The target was an AMP-binding enzyme from Mycobacterium marinum, possibly a single domain of it.

Target sequence: QYLGRADEQVKIRGYRIECGEVTAALTALDGVEQAIVIARDDTPGQPRLVAYYTTTSGTRLDTTDIRTSLSQVLPPYMVPAAFIEIDQLPL

Starting nanobody: QVQLQESGGGLVQAGDSLRLSCTTSGSTSLVLAVGWFRQAPGEEREFGASIWTDGSTNYADSVKGRFTISRDNAKNTVYLQMNSLKAEDTAVYYCAAERVNLANLRKYDDYWGQGTQVTVSS

Backbone model:
Amino acid sequence: QYLGRADEQVKIRGYRIECGEVTAALTALDGVEQAIVIARDDTPGQPRLVAYYTTTSGTRLDTTDIRTSLSQVLPPYMVPAAFIEIDQLPL
Amino acid sequence: QVQLQESGGGLVQAGDSLRLSCTTSGSTSLVLAVGWFRQAPGEEREFGASIWTDGSTNYADSVKGRFTISRDNAKNTVYLQMNSLKAEDTAVYYCAAERVNLANLRKYDDYWGQGTQVTVSS
């Protein structure tokens, strides 16, 4: 695979995490149109996953419901710490 | 366009407690995390504690067990409860917010308050 862009892999608390796997699980959720998952470690000194997503028109998703759904298919350490809805992903 | 205002600093004795407040205003709906940093004279600013939108928290080893960060979303305020203060905790305490950068999601815009002095005498 080329560079880390499509296969962004990060280490969080000793676990190697494929951000693309988290993105795929999030995009598979009903009502999620597009998503990207990014590892961030700007404040606390430990990296955390942040999920950015768009919703299909007319859909509103509760962050708690998203987290619950991802927890059914992902190990706890892969579930993002924050979920941020935005109008469109930057390209 | 996030403004941060710290308050609650002051002079206290070792062993005392103090609660700092950080009120955020402006475009706060896209703030991912709010944290407290501190800077002693002649030293680099160091991380103290942070709280994320999901309520999870992180603490530097030097303050674990003594400091507690919390949030009141209705007031857009983050608190730092500092217990068992030591002379080594003397510093200017800064509140900082990390806001989503919509032009590049791999970056965050950092916003800082002006700082509040905490002085712990023995």

The starting design had no reliable position on the target. All structures and binding outcomes here were computed from modeled complexes, not measured. Residues are numbered sequentially along each chain, not by an antibody scheme. Replacements were always in the binder, and the parent sequence was the best design up to that point.

## Design 1: N58D

N58, in CDR2, had no defined partners in the starting model. Once N58D was introduced, the nanobody became a tighter binder in the prediction. D58 lay against target G45 and formed a salt bridge with target R48, a charge pairing that probably helped fix the orientation. The replacement was kept.

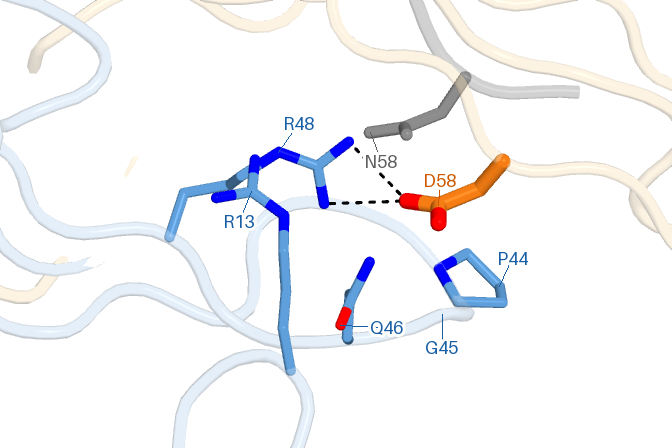
N58D near target G45, Q46 and R48, with the old side chain gray, the new one orange and target residues blue. In every panel, a dashed line is a polar contact in that particular model; only those that persist from model to model count as bonds in the text.

## Design 2: T53L/L105Y

T53 grazed target A81 and A82. L105, in CDR3, packed against target Y52 and P90, and its backbone hydrogen-bonded to that tyrosine. The variant complex was predicted to be far less tight than the parent complex. No dependable pose remained. Either larger side chain may have crowded the interface.

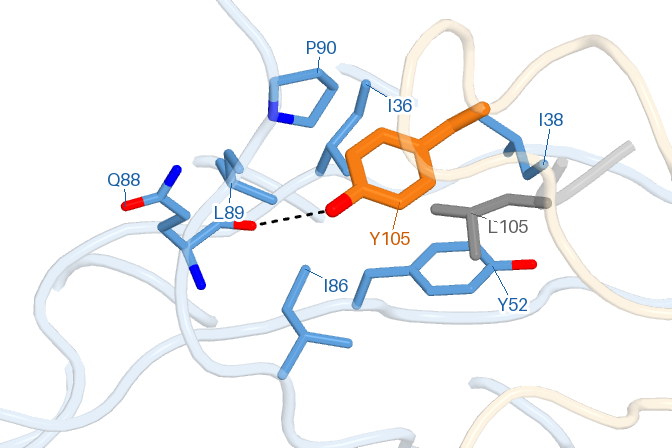
L105Y among target I38, Y52, I86 and P90.

## Design 3: W52Y/D58N

Binder W52 rested on target R48 and V50, while D58 paired with R48. With W52Y/D58N made, the nanobody was expected to bind worse. Its placement became uncertain, perhaps because of the smaller ring, the missing charge or both.

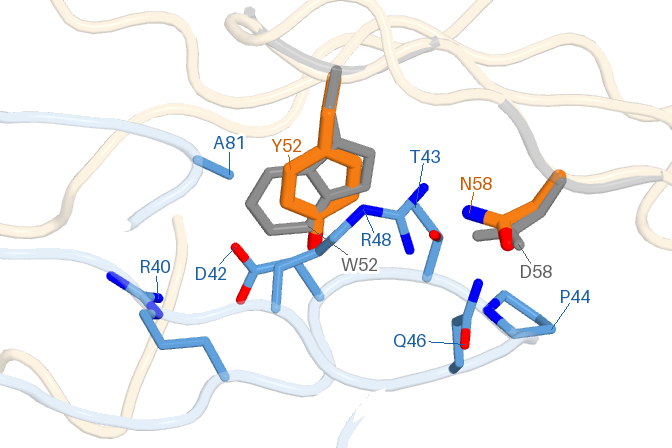
W52Y/D58N overlaid on the parent pose, near target R40, Q46 and R48.

## Design 4: W52D

W52D alone exchanged the ring covering target R48 and V50 for a short acid. The predictions classed it as strongly affinity-reducing. No clear pose emerged, suggesting that the broad tryptophan surface mattered more here than a charge complementary to arginine.

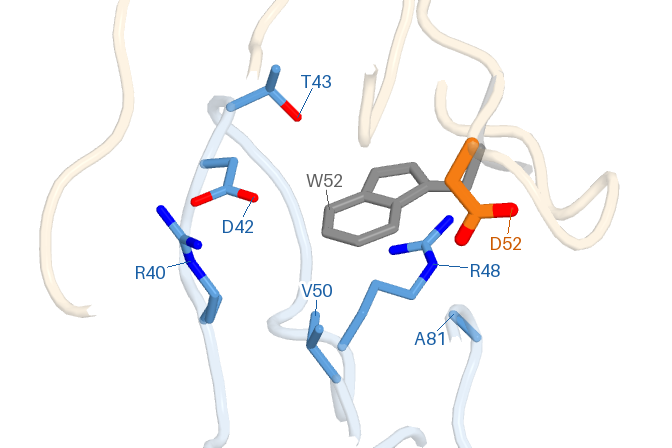
W52D overlaid on the parent pose, near target R40, R48 and V50.

## Design 5: L32V/D58I

L32, in CDR1, touched target I84, and D58 held its salt bridge to target R48. The variant's modeled binding underperformed that of the parent sequence. It found no settled position. Valine has less reach than leucine and isoleucine cannot pair with arginine, so either could have been responsible.

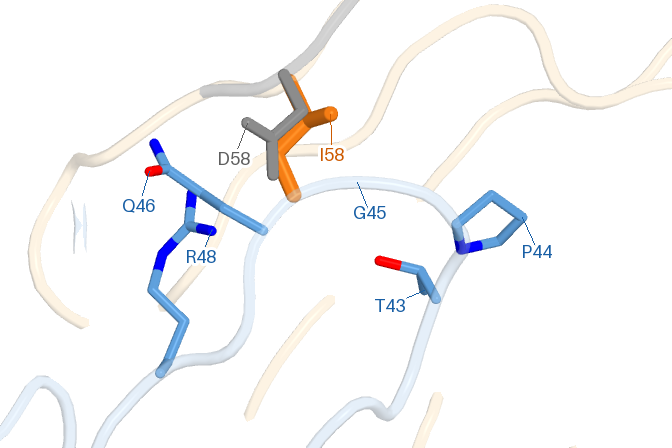
D58I overlaid on the parent pose, near target G45, Q46 and R48.

## Design 6: D58N/E98D

This design altered both D58, the partner of target R48, and E98, which lay against target T43. All told, the variant was predicted to bind about as well as the parent sequence, which stayed in place.

N58 hydrogen-bonded to target T43 and R48, and D98 made a salt bridge with target R40. Binder S50 and W52 gained hydrogen bonds to target D42, while framework F37 and F47 left target P44. These rearranged contacts may have offset the lost charge at position 58.

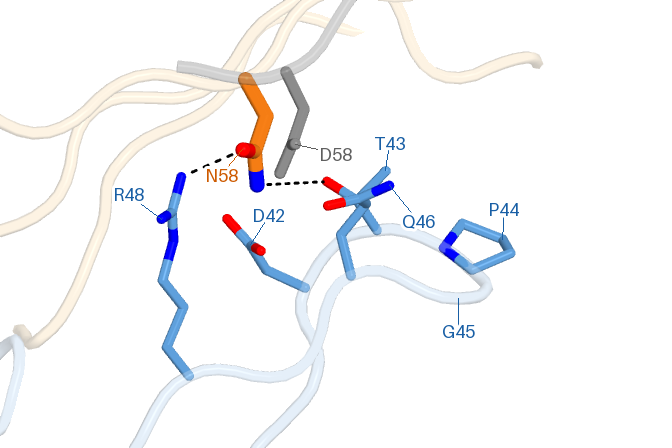
D58N near target T43, Q46 and R48.

## Design 7: V100P

V100, in CDR3, packed against target Y52 and I84. With V100P introduced, the nanobody became a tighter binder in the model. Proline retained the contact with target Y52. Binder W52 and E98 now engaged target R40, although binder Y108 lost its hold on target D42. Proline restricts the backbone and may have steadied the loop. It joined N58D in the parent sequence.

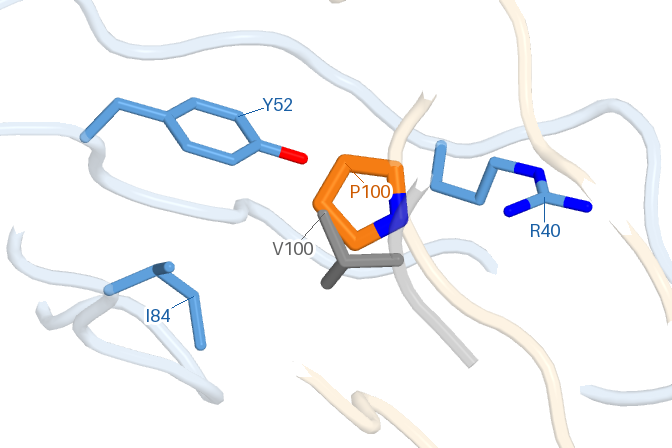
V100P near target R40, Y52 and I84.

## Design 8: L105R

L105 now sat among target I38, Y52 and P90. The complex with the L105R variant was computed to be much weaker than the parent complex. It had no reliable pose, plausibly because a long, charged side chain suited this nonpolar patch poorly.

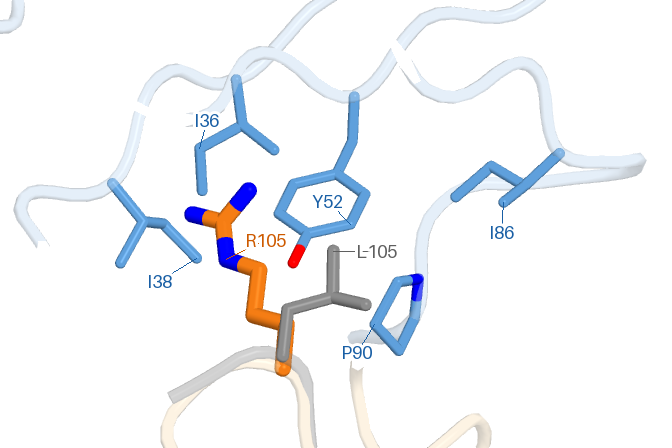
L105R overlaid on the parent pose, near target I38, Y52 and P90.

## Design 9: W52Q/S56Y

Binder W52 covered target R40, R48 and V50, and S56 hydrogen-bonded to R48. When W52Q/S56Y was made, predicted binding was far worse. The model could not place the binder with confidence. Losing tryptophan might have sufficed, as in design 4, though the bulky tyrosine may have contributed.

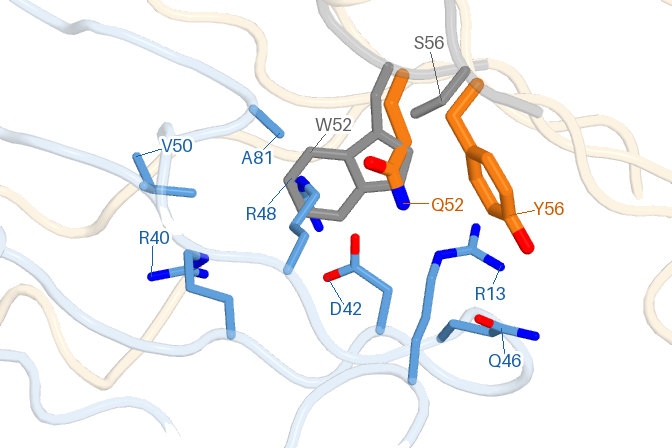
W52Q/S56Y near target R40, R48 and V50.

## Design 10: D58N/Y108L

D58 contacted target G45, R48 and the backbone of Q46, while Y108 leaned on target R40. This pair was classed as sharply reducing predicted affinity. No stable placement was found. Unlike design 6, it offered no new acid to compensate for D58N, and it also removed an aromatic contact; the two effects could not be separated.

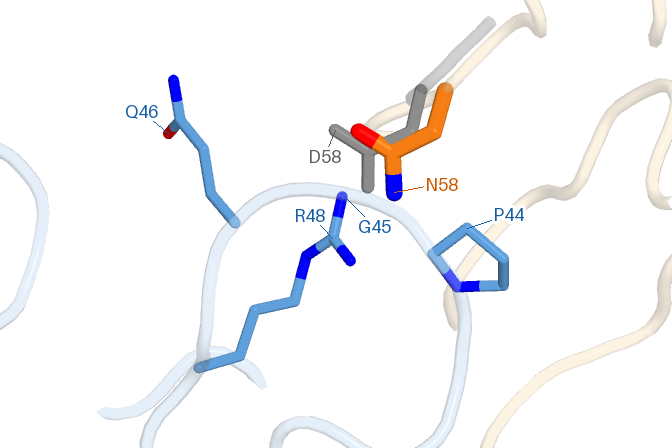
D58N near target G45, Q46 and R48.

## Design 11: L32F/T53S

L32 packed against target V50 and I84, and T53 hydrogen-bonded to the backbone of target A81. The variant's predicted binding far outperformed that of the parent sequence.

F32 spanned target R40 and I84, and S53 settled against target A82. The backbones of binder L105 and R106 gained hydrogen bonds to target R40, which lost its salt bridge with binder E98. A broader ring and a smaller neighboring side chain may together have seated the loops better. Both replacements were carried forward.

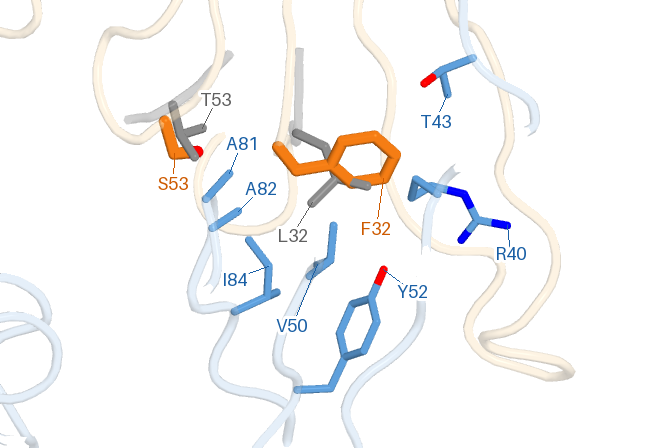
L32F/T53S near target R40, A81, A82 and I84.

## Design 12: R106Y/K107S

R106 formed a salt bridge with target E8, touched target I38 and bonded through its backbone to target R40. K107 only brushed R40. Overall, the variant was expected to bind much as the parent sequence did, and it was not kept. Y106 packed on target G4, I36 and I38 and hydrogen-bonded to the backbone of target R5, perhaps balancing the lost salt bridge. S107 remained peripheral.

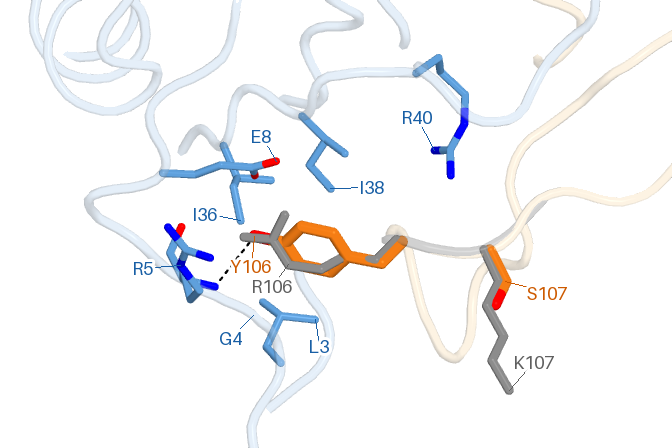
R106Y/K107S near target G4, R5, E8, I38 and R40.

## Design 13: F32E/W52D

Both binder rings touched target R40, with F32 also reaching target I84 and W52 reaching target R48 and V50. Once F32E/W52D was introduced, the nanobody became a far weaker binder by prediction. It lacked a definite pose. As in design 4, nearby arginines apparently did not make acids a substitute for aromatic packing.

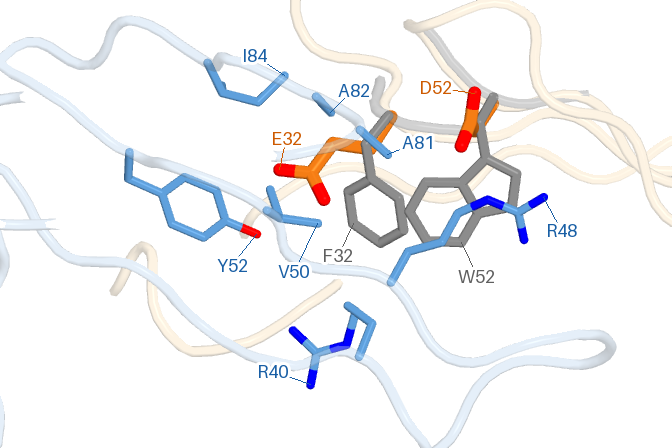
F32E/W52D overlaid on the parent pose, near target R40, R48, V50 and I84.

## Design 14: S56N/A103I

S56 hydrogen-bonded to target R48, and A103 scarcely reached target P90. The modeled variant complex was much less tight than the parent complex. Its orientation was unresolved. Both side chains had grown, so crowding was possible at either site.

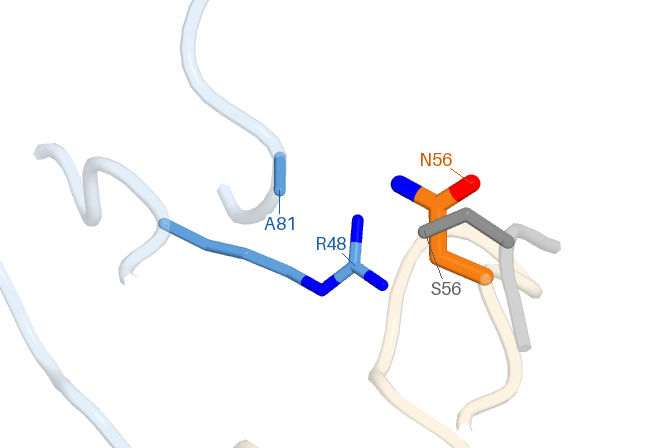
S56N near target R48 and A81.

## Design 15: A103R

A103R changed only the alanine that grazed target P90. With this replacement, the nanobody was predicted to bind worse. R103 still hardly touched P90. Despite some new contacts elsewhere, binder R106 left target I38 and binder Y108 lost contacts with target R40 and D42, suggesting an indirect disturbance of CDR3.

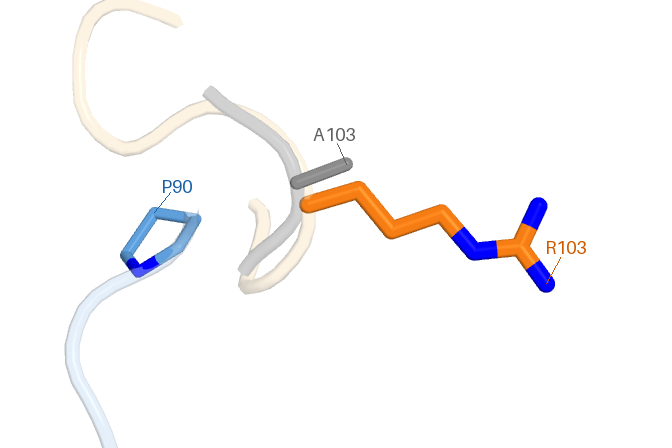
A103R beside target P90.

## Design 16: R106Y/D110Y

R106 still engaged target E8, I38 and R40, whereas D110 had no consistent partner. The pair was classed as affinity-enhancing in the predictions and was kept.

Y106 lay across target Y2, G4, R5 and I38, hydrogen-bonded to the R5 backbone and preserved its own backbone bond to R40. Y110 merely brushed target P44. Because R106Y had brought no gain alongside K107S, the difference might reflect adding Y110 or retaining K107; the contacts did not settle which.

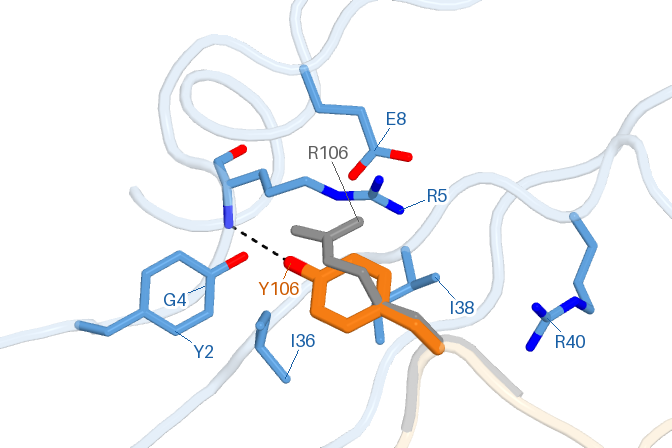
R106Y near target Y2, G4, R5, E8 and I38.

## Design 17: D58S

D58 continued to contact target G45, Q46 and R48. All told, the D58S variant was predicted to bind far more weakly. Serine hydrogen-bonded to target Q46 and R48 but could not form the salt bridge. Binder F37 and F47 slipped off target P44, and binder E98 approached the like-charged target D42. The aspartate had probably helped hold the wider interface in register.

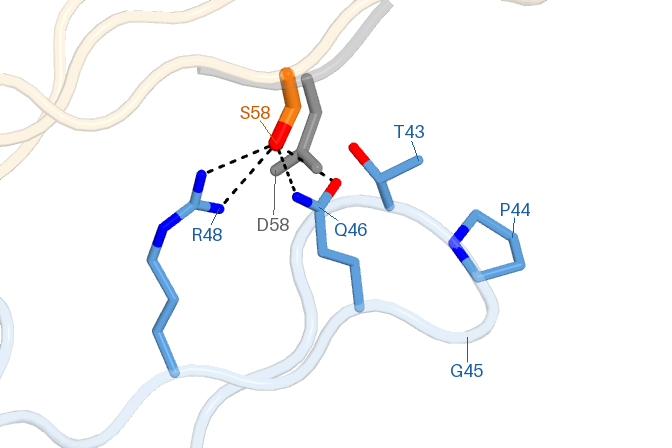
D58S near target G45, Q46 and R48.

## What the target favored

The best sequence was design 16, carrying L32F/T53S/N58D/V100P/R106Y/D110Y. It had a confidently modeled interface and far better predicted binding than the start.

Final sequence: QVQLQESGGGLVQAGDSLRLSCTTSGSTSLVFAVGWFRQAPGEEREFGASIWSDGSTDYADSVKGRFTISRDNAKNTVYLQMNSLKAEDTAVYYCAAERPNLANLYKYDYYWGQGTQVTVSS

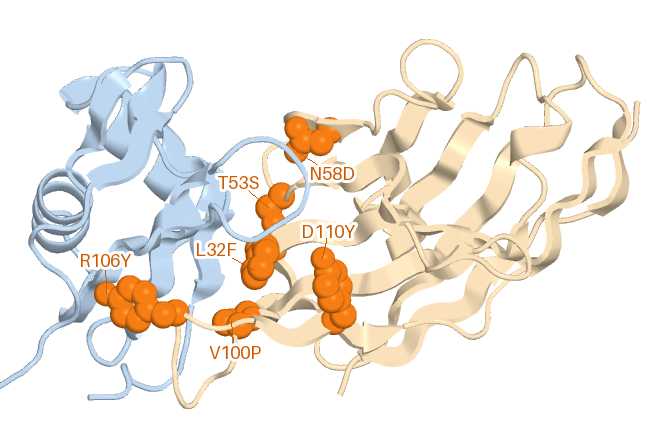
The final complex, with the target pale blue, the binder pale orange and side chains differing from the start as orange spheres.

The predictions favored a binder organized around target R40 and R48. R48 was best met by aspartate at binder position 58, supported by hydrogen bonds from S56 and the T57 backbone. R40 was flanked by binder aromatics F32, W52 and Y108 and bonded to the backbone at positions 105 and 106.

Nonpolar packing completed the site: binder P100 on target Y52 and I84, binder L105 on target Y52, I86 and P90, and framework F37 and F47 on target P44. A small serine at binder position 53 fitted beside target A82, and tyrosine at 106 reached the target's N-terminal loop, though neither was tested alone.

The predictions argued against replacing binder W52, putting a charge at 105, or removing the acid at 58 without compensating contacts. Larger side chains at 53, 56 and 103 also accompanied weaker predicted binding, but only A103R isolated that effect.